Engineer: The site on the bacterial transcriptional regulator SarZ is a largely helical stretch where greasy side chains lie among charges and amides. A binder has to cover the former without leaving the latter short of partners.

The target sequence is: MNSKKDKFEQLQRFYALWKEGNAMYEDWAKKHGLSSNGVLVLYSLYEAKDNCTQKSISQNWSIPKQTINTILKDFSSNNYIELSTDETDKRNKLIKLTREGKIYAGEIIEALHKRELFAINHMGVDNVTRMNNDTELFINLFRNGYSTENE

The starting minibinder, 67 residues long, is: SDEEDRAELYRGKQNFKQAKADLKDALENSPGDNAKIERAVQAYKQAGEVFIDAASKIRKKEEEREQ

Backbone model:
Amino acid sequence: MNSKKDKFEQLQRFYALWKEGNAMYEDWAKKHGLSSNGVLVLYSLYEAKDNCTQKSISQNWSIPKQTINTILKDFSSNNYIELSTDETDKRNKLIKLTREGKIYAGEIIEALHKRELFAINHMGVDNVTRMNNDTELFINLFRNGYSTENE
Amino acid sequence: SDEEDRAELYRGKQNFKQAKADLKDALENSPGDNAKIERAVQAYKQAGEVFIDAASKIRKKEEEREQ
């Protein structure tokens, strides 16, 4: 058996599936007039229940501050967010969804979750959990799995 | 009983957490010991399956009660 050929075939499949997954989310964002980063910012605001900062979004998703500022300006111009500078670090603003912002974000994020949960429900929670466990295992093995220290 | 099932789930979760920690330890502190790493990988997979089975048992009982 040529198990080395099988391993490389699965690695190429892994790359292809990763690219398709990224494109899937980019396409979703475009359909809602957003960039992928715009959806991540919106998700963060929606899930944080008015306890979200620009710094936390930047750190959690590795999005540059200037990119987040541009997205927030757009949301502010549409009356979806309010910024607070009181009682906190004035350079790290607290961001709060307005009532209109909660409706806007809720429609987009809940629709995304519905589509994701359709897939999860049909795969089954056990299979999704295995997929997540195997993904975690791959990441751990990649980061520390091979040592050349003794060569 | 539901209490016994929840205790089993908790033990499965804790054992899986320990298997994760043991794998991380093997990778970080014994990177050239392939046999140790392979044993840690198999223990991780096995503990993961035990935890999945414990959770599935509770979920299936809950689904049956809702029907």
């Amino acid at each position: 058996m040529n198990s080395k050929k099988d391993k490389f075939e699965q690695l190429q499949r892994f790359y292809a599936l990763w690219k398709e997954g990224n494109a899937m989310y980019e396409d979703w964002a475009k359909k809602h007039g957003l960039s992928s980063n715009g959806v991540l910012v919106l998700y963060s605001l929606y899930e944080a229940k008015d306890n979200c900062t620009q710094k936390s979004i930047s750190q959690n998703w590795s999005i540059p501050k200037q990119t987040i500022n541009t997205i927030l300006k757009d949301f502010s111009s549409n009356n979806y967010i309010e910024l607070s500078t009181d009682e906190t670090d004035k350079r790290n603003k607290l961001i709060k969804l307005t009532r209109e912002g909660k409706i806007y974000a809720g429609e987009i994020i809940e629709a995304l979750h519905k589509r994701e949960l359709f897939a999860i429900n049909h795969m089954g929670v056990d299979n999704v959990t295995r997929m997540n466990n195997d993904t975690e295992l791959f990441i751990n093995l990649f980061r520390n799995g091979y040592s050349t220290e003794n060569e | 009983s539901d209490e016994e099932d929840r205790a089993e789930l908790y033990r499965g979760k804790q054992n899986f957490k320990q298997a994760k920690a043991d794998l991380k330890d093997a990778l970080e502190n014994s990177p050239g010991d392939n046999a140790k790493i392979e044993r840690a990988v198999q223990a991780y997979k096995q503990a993961g399956e035990v935890f999945i089975d414990a959770a599935s048992k509770i979920r299936k009982k809950e689904e049956e009660r809702e029907q």

Analyst: Every structure and every effect on binding discussed here comes from computation, not measurement. Each candidate is compared with the parent sequence, meaning the best design so far.

Engineer: What does E to Q at position 28, in the binder's first helix, do?

Analyst: Predicted binding is about unchanged. Either side chain only grazes the target's N144, so the charge appears to matter little here.

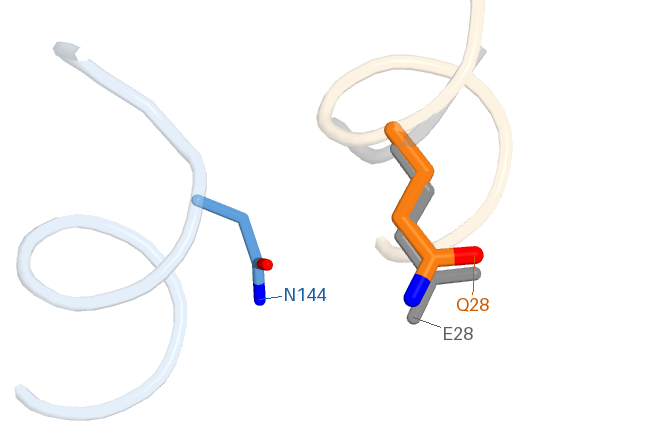
E to Q at position 28, with the old side chain gray, the new one orange and target N144 blue. Throughout, dashed lines are the polar contacts of just the one model drawn; the description keeps to bonds found in a majority of the models.

Engineer: And V to I at position 41, in the second helix?

Analyst: It comes out level in the prediction. Valine rests on target L137, whereas isoleucine meets L141, apparently trading one hydrophobic contact for another.

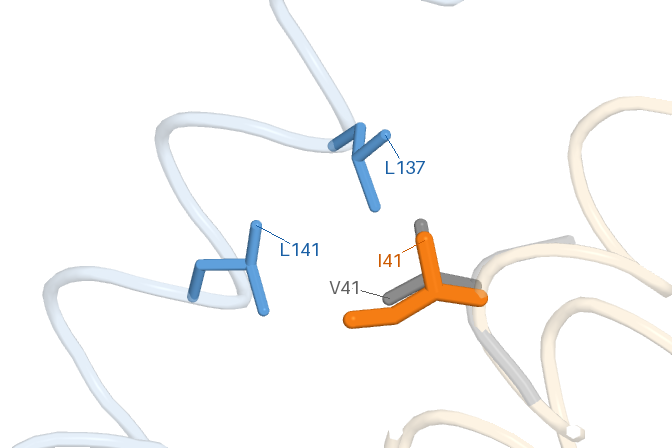
V to I at position 41, with target L137 and L141.

Engineer: What about L to M at position 27, in the first helix?

Analyst: Expected affinity stays much the same. The flexible methionine keeps leucine's contacts with target L141 and N144, though it lets go of N140.

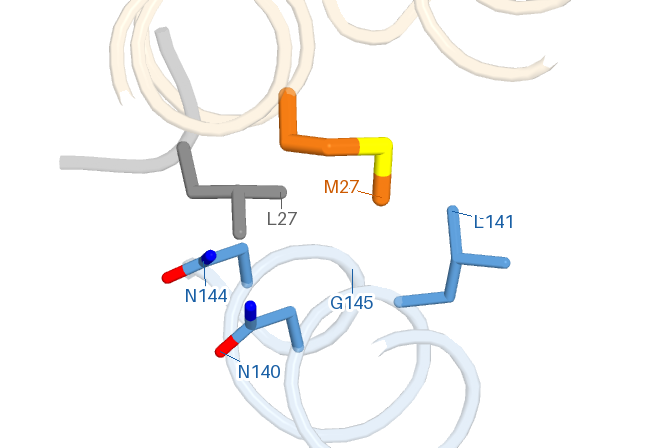
L to M at position 27, with target N140, L141, N144 and G145.

Engineer: How does I to L at position 52, in the second helix, fare?

Analyst: It is predicted to impair binding. Isoleucine nestles against target D126, T129 and R130, while the leucine candidate cannot be placed reliably. These side chains are isomers, which suggests that shape matters here.

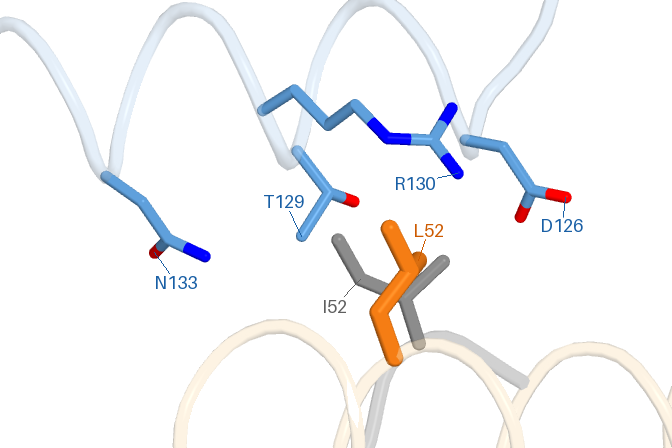
I to L at position 52, with target D126, T129, R130 and N133.

Engineer: And E to V at position 49, a turn earlier?

Analyst: That is expected to reduce affinity. Glutamate lies against target R130 and forms a salt bridge with it. Valine cannot pair with that charge, a plausible cause, although its bound arrangement is uncertain.

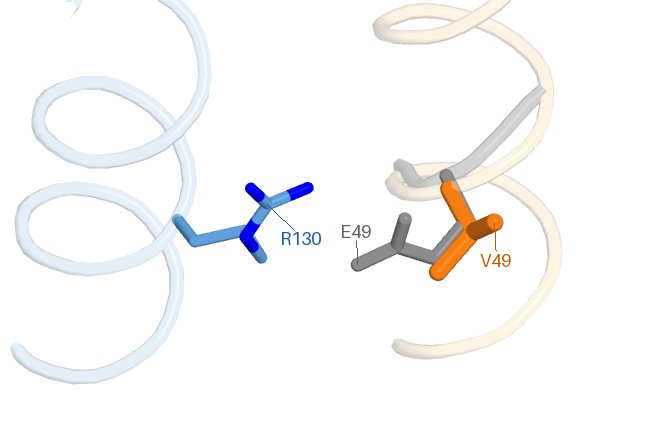
E to V at position 49, with target R130.

Engineer: What about K to H at position 20, in the first helix, with P to Y at position 31, in the loop?

Analyst: Together they leave predicted binding about the same. Lysine's salt bridge to target E136 gives way to histidine touching E136 and hydrogen bonding to N140. Tyrosine leans on target S147, which proline only brushes. Gains and losses may cancel.

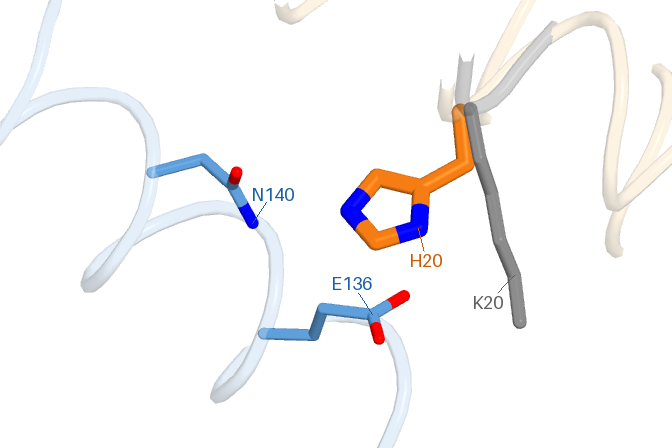
K to H at position 20, with target E136 and N140.

Engineer: And F to D at position 16, in the first helix?

Analyst: The prediction is essentially a tie. Phenylalanine covers target N133, while aspartate finds no lasting partner. Elsewhere, binder L27, G32 and I37 reach target G145 and binder K45 leaves L137, so the ring seems dispensable or its loss is offset.

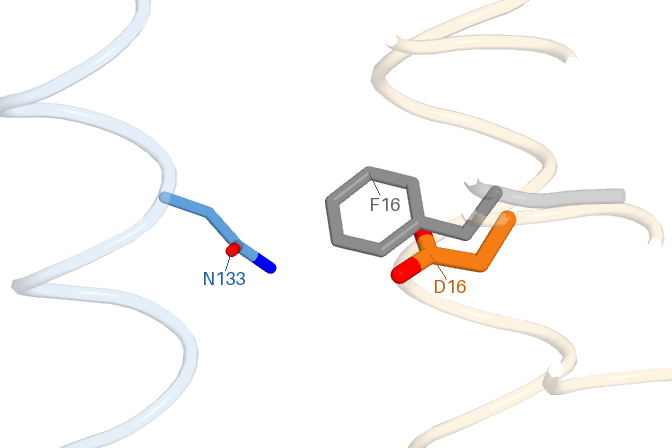
F to D at position 16, with target N133.

Engineer: What happens with Y to V at position 44, in the second helix?

Analyst: Expected affinity hardly moves. Tyrosine lies against target N133 and L137 and hydrogen bonds to E136 and the N133 backbone. Valine merely skims L137, and binder V41 loses that contact. The contacts do not explain why so much can go.

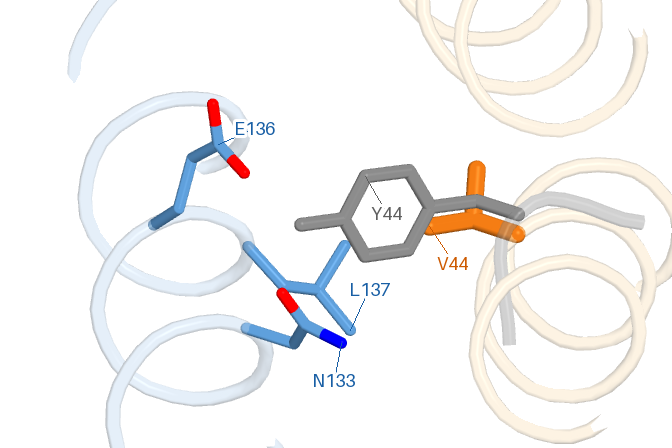
Y to V at position 44, with target N133, E136 and L137.

Engineer: And G to Y at position 48, a turn further on?

Analyst: This candidate comes out behind in the prediction. Glycine sits just within reach of target N133, and with tyrosine no dependable bound arrangement emerges. There is probably too little room for a ring.

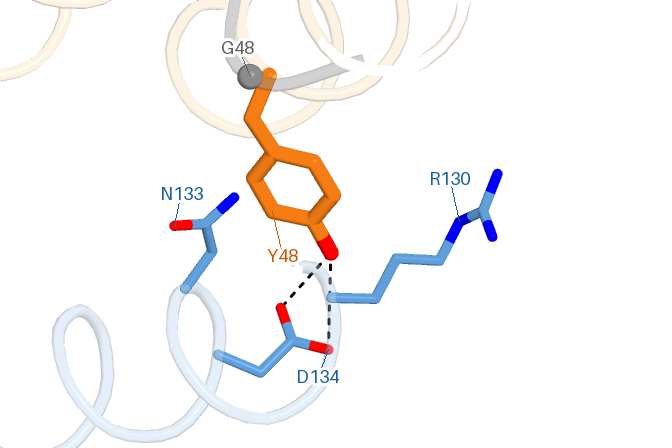
G to Y at position 48, with target R130, N133 and D134.

Engineer: What about I to D at position 52?

Analyst: It is predicted to impair binding, and the binder's placement is unclear. Aspartate would put a negative charge near target D126 and remove the nonpolar surface that isoleucine lays against D126, T129 and R130. Either could contribute.

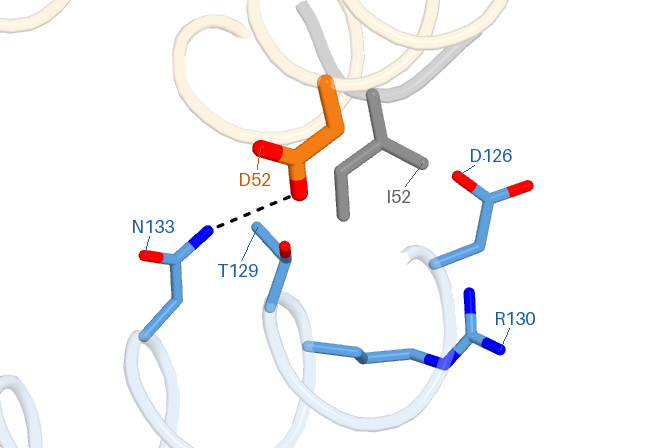
I to D at position 52, with target D126, T129, R130 and N133.

Engineer: And Y to F at position 44?

Analyst: Predicted binding holds steady. The ring still meets target N133 and L137, but the hydrogen bonds go with the hydroxyl. As with valine, they seem to add little.

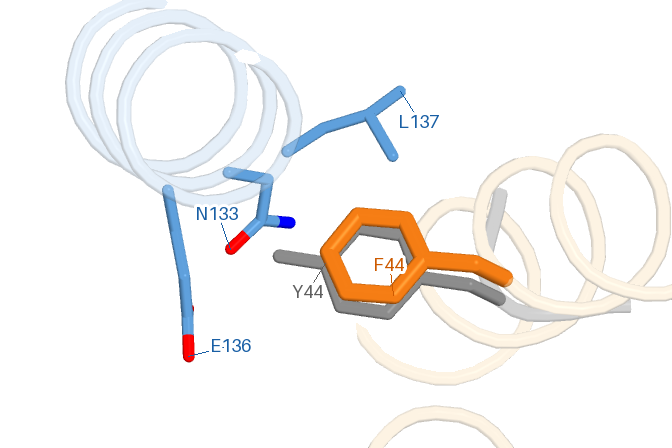
Y to F at position 44, with target N133, E136 and L137.

Engineer: How about R to P at position 59, late in the second helix?

Analyst: The substitution is expected to reduce affinity. Arginine rests on target V125 and forms a salt bridge with D126, while the proline candidate has no trustworthy placement. Proline removes the charge and tends to break helices, so the cause is ambiguous.

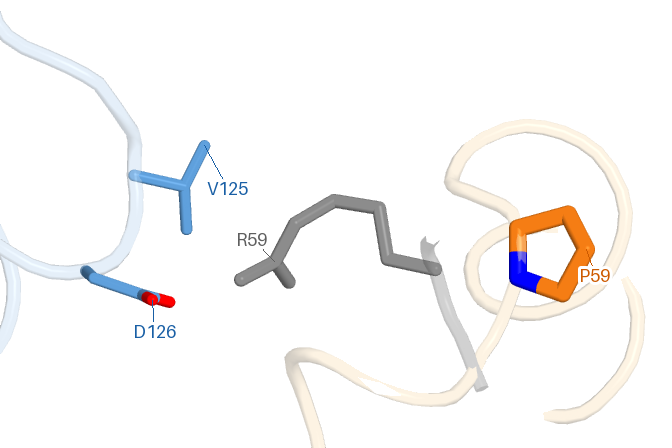
R to P at position 59, with target V125 and D126.

Engineer: What about K to R at position 20 together with E to Q at position 28?

Analyst: The pair is predicted to improve binding, and both enter the parent sequence. Arginine keeps the salt bridge to target E136 and also lies against that residue, while binder K24 reaches target N140. Q28 still only grazes N144. Since Q28 alone changes little, arginine is the likelier contributor, though the two could cooperate.

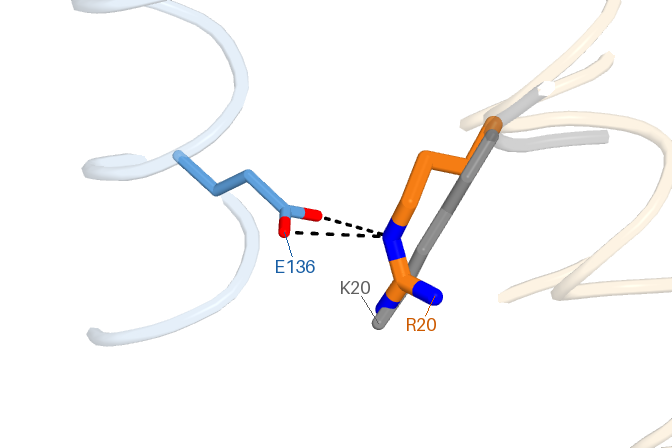
K to R at position 20, with target E136.

Engineer: And G to A at position 48?

Analyst: It comes out ahead in the prediction and is carried forward. Like glycine, alanine scarcely reaches target N133. Binder G32 gains a backbone hydrogen bond to target G145, and binder I37 also meets G145, while binder F16, R20 and K24 lose some packing. Alanine may steady the helix while fitting where tyrosine apparently cannot.

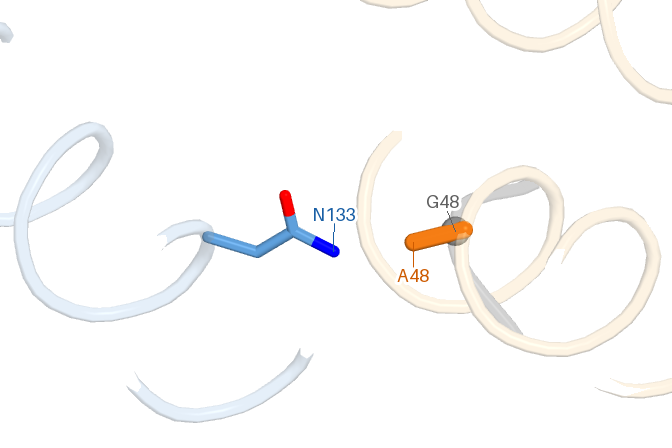
G to A at position 48, with target N133.

Engineer: What do P to D at position 31 and R to Q at position 59 do together?

Analyst: They are expected to reduce affinity sharply, and the complex cannot be modelled with confidence. In the parent sequence, P31 now rests on target G145 and R59 pairs with D126. Glutamine cannot form that salt bridge, and aspartate may loosen the binder's loop, but the effects cannot be separated.

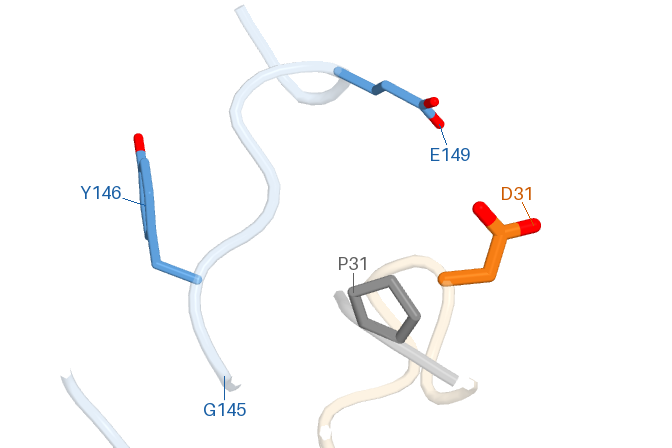
P to D at position 31, with target G145, Y146 and E149.

Engineer: And L to F at position 27?

Analyst: It comes out behind in the prediction. The ring meets target N140, L141, N144 and G145, as leucine does, but the backbone hydrogen bond to G145 disappears. Binder G32 and I37 lose G145 too, so the bulk may push the target's loop away.

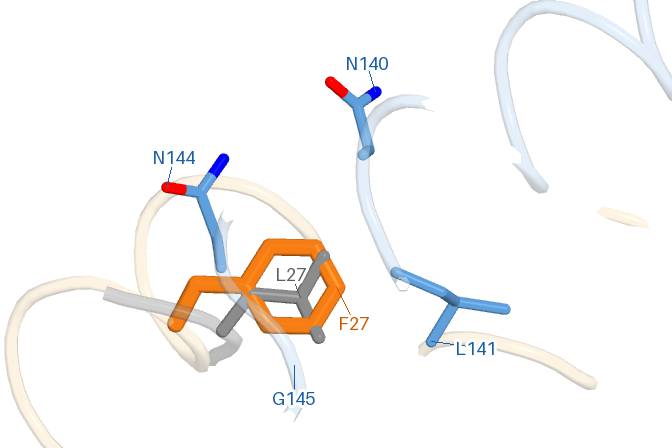
L to F at position 27, with target N140, L141, N144 and G145.

Engineer: How does I to L at position 52 fare in the current parent sequence?

Analyst: Again it is predicted to impair binding. Leucine keeps the contacts with target D126, T129 and R130, yet binder G32 and I37 lose G145, and Y44 loses its packing against N133. Different branching may shift how the whole binder sits.

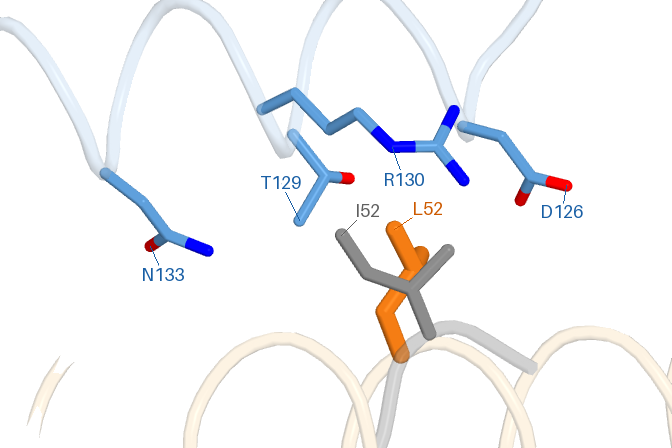
I to L at position 52, with target D126, T129, R130 and N133.

Engineer: What about L to F at position 23, in the first helix?

Analyst: It is expected to enhance affinity greatly and joins the parent sequence. Leucine hardly reaches target L137 and N140, whereas phenylalanine settles against both and against L141. Binder K24 also gains a salt bridge to target E136 and contact with N140. The larger ring probably fills a gap over the target's leucines.

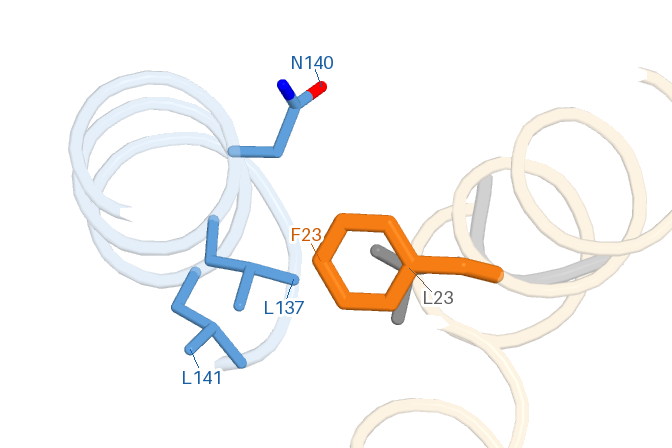
L to F at position 23, with target L137, N140 and L141.

Engineer: Which design is best overall?

Analyst: The one combining K to R at position 20, L to F at position 23, E to Q at position 28 and G to A at position 48. It comes out far ahead of the start in the prediction, with a confidently modelled interface.

Its sequence is: SDEEDRAELYRGKQNFKQARADFKDALQNSPGDNAKIERAVQAYKQAAEVFIDAASKIRKKEEEREQ

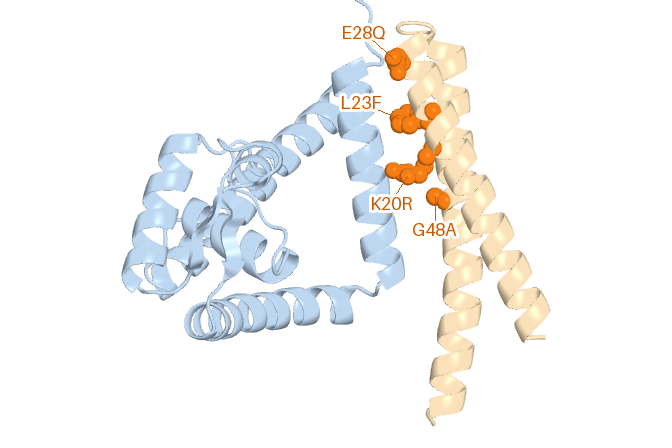
The final complex, with the target pale blue, the binder pale orange and the side chains that differ from the start as orange spheres.

Engineer: So what does this target want from a binder?

Analyst: The predictions favor hydrophobic cover for target L137 and L141, with phenylalanine at binder position 23 and a slimmer leucine or methionine at 27, leaving the binder's loop free to approach target G145. They favor isoleucine at 52 and a small, helix-friendly alanine at 48. Around these, the best model matches charges: binder R20 and K24 with target E136, binder E49 with R130, and binder R59 with D126. Binder positions 16, 28, 41 and 44 tolerate the substitutions tried, however well connected Y44 looks. The predictions argue against aromatic bulk at 27 or 48, leucine or aspartate at 52, valine at 49, proline at 59, and aspartate at 31 combined with glutamine at 59.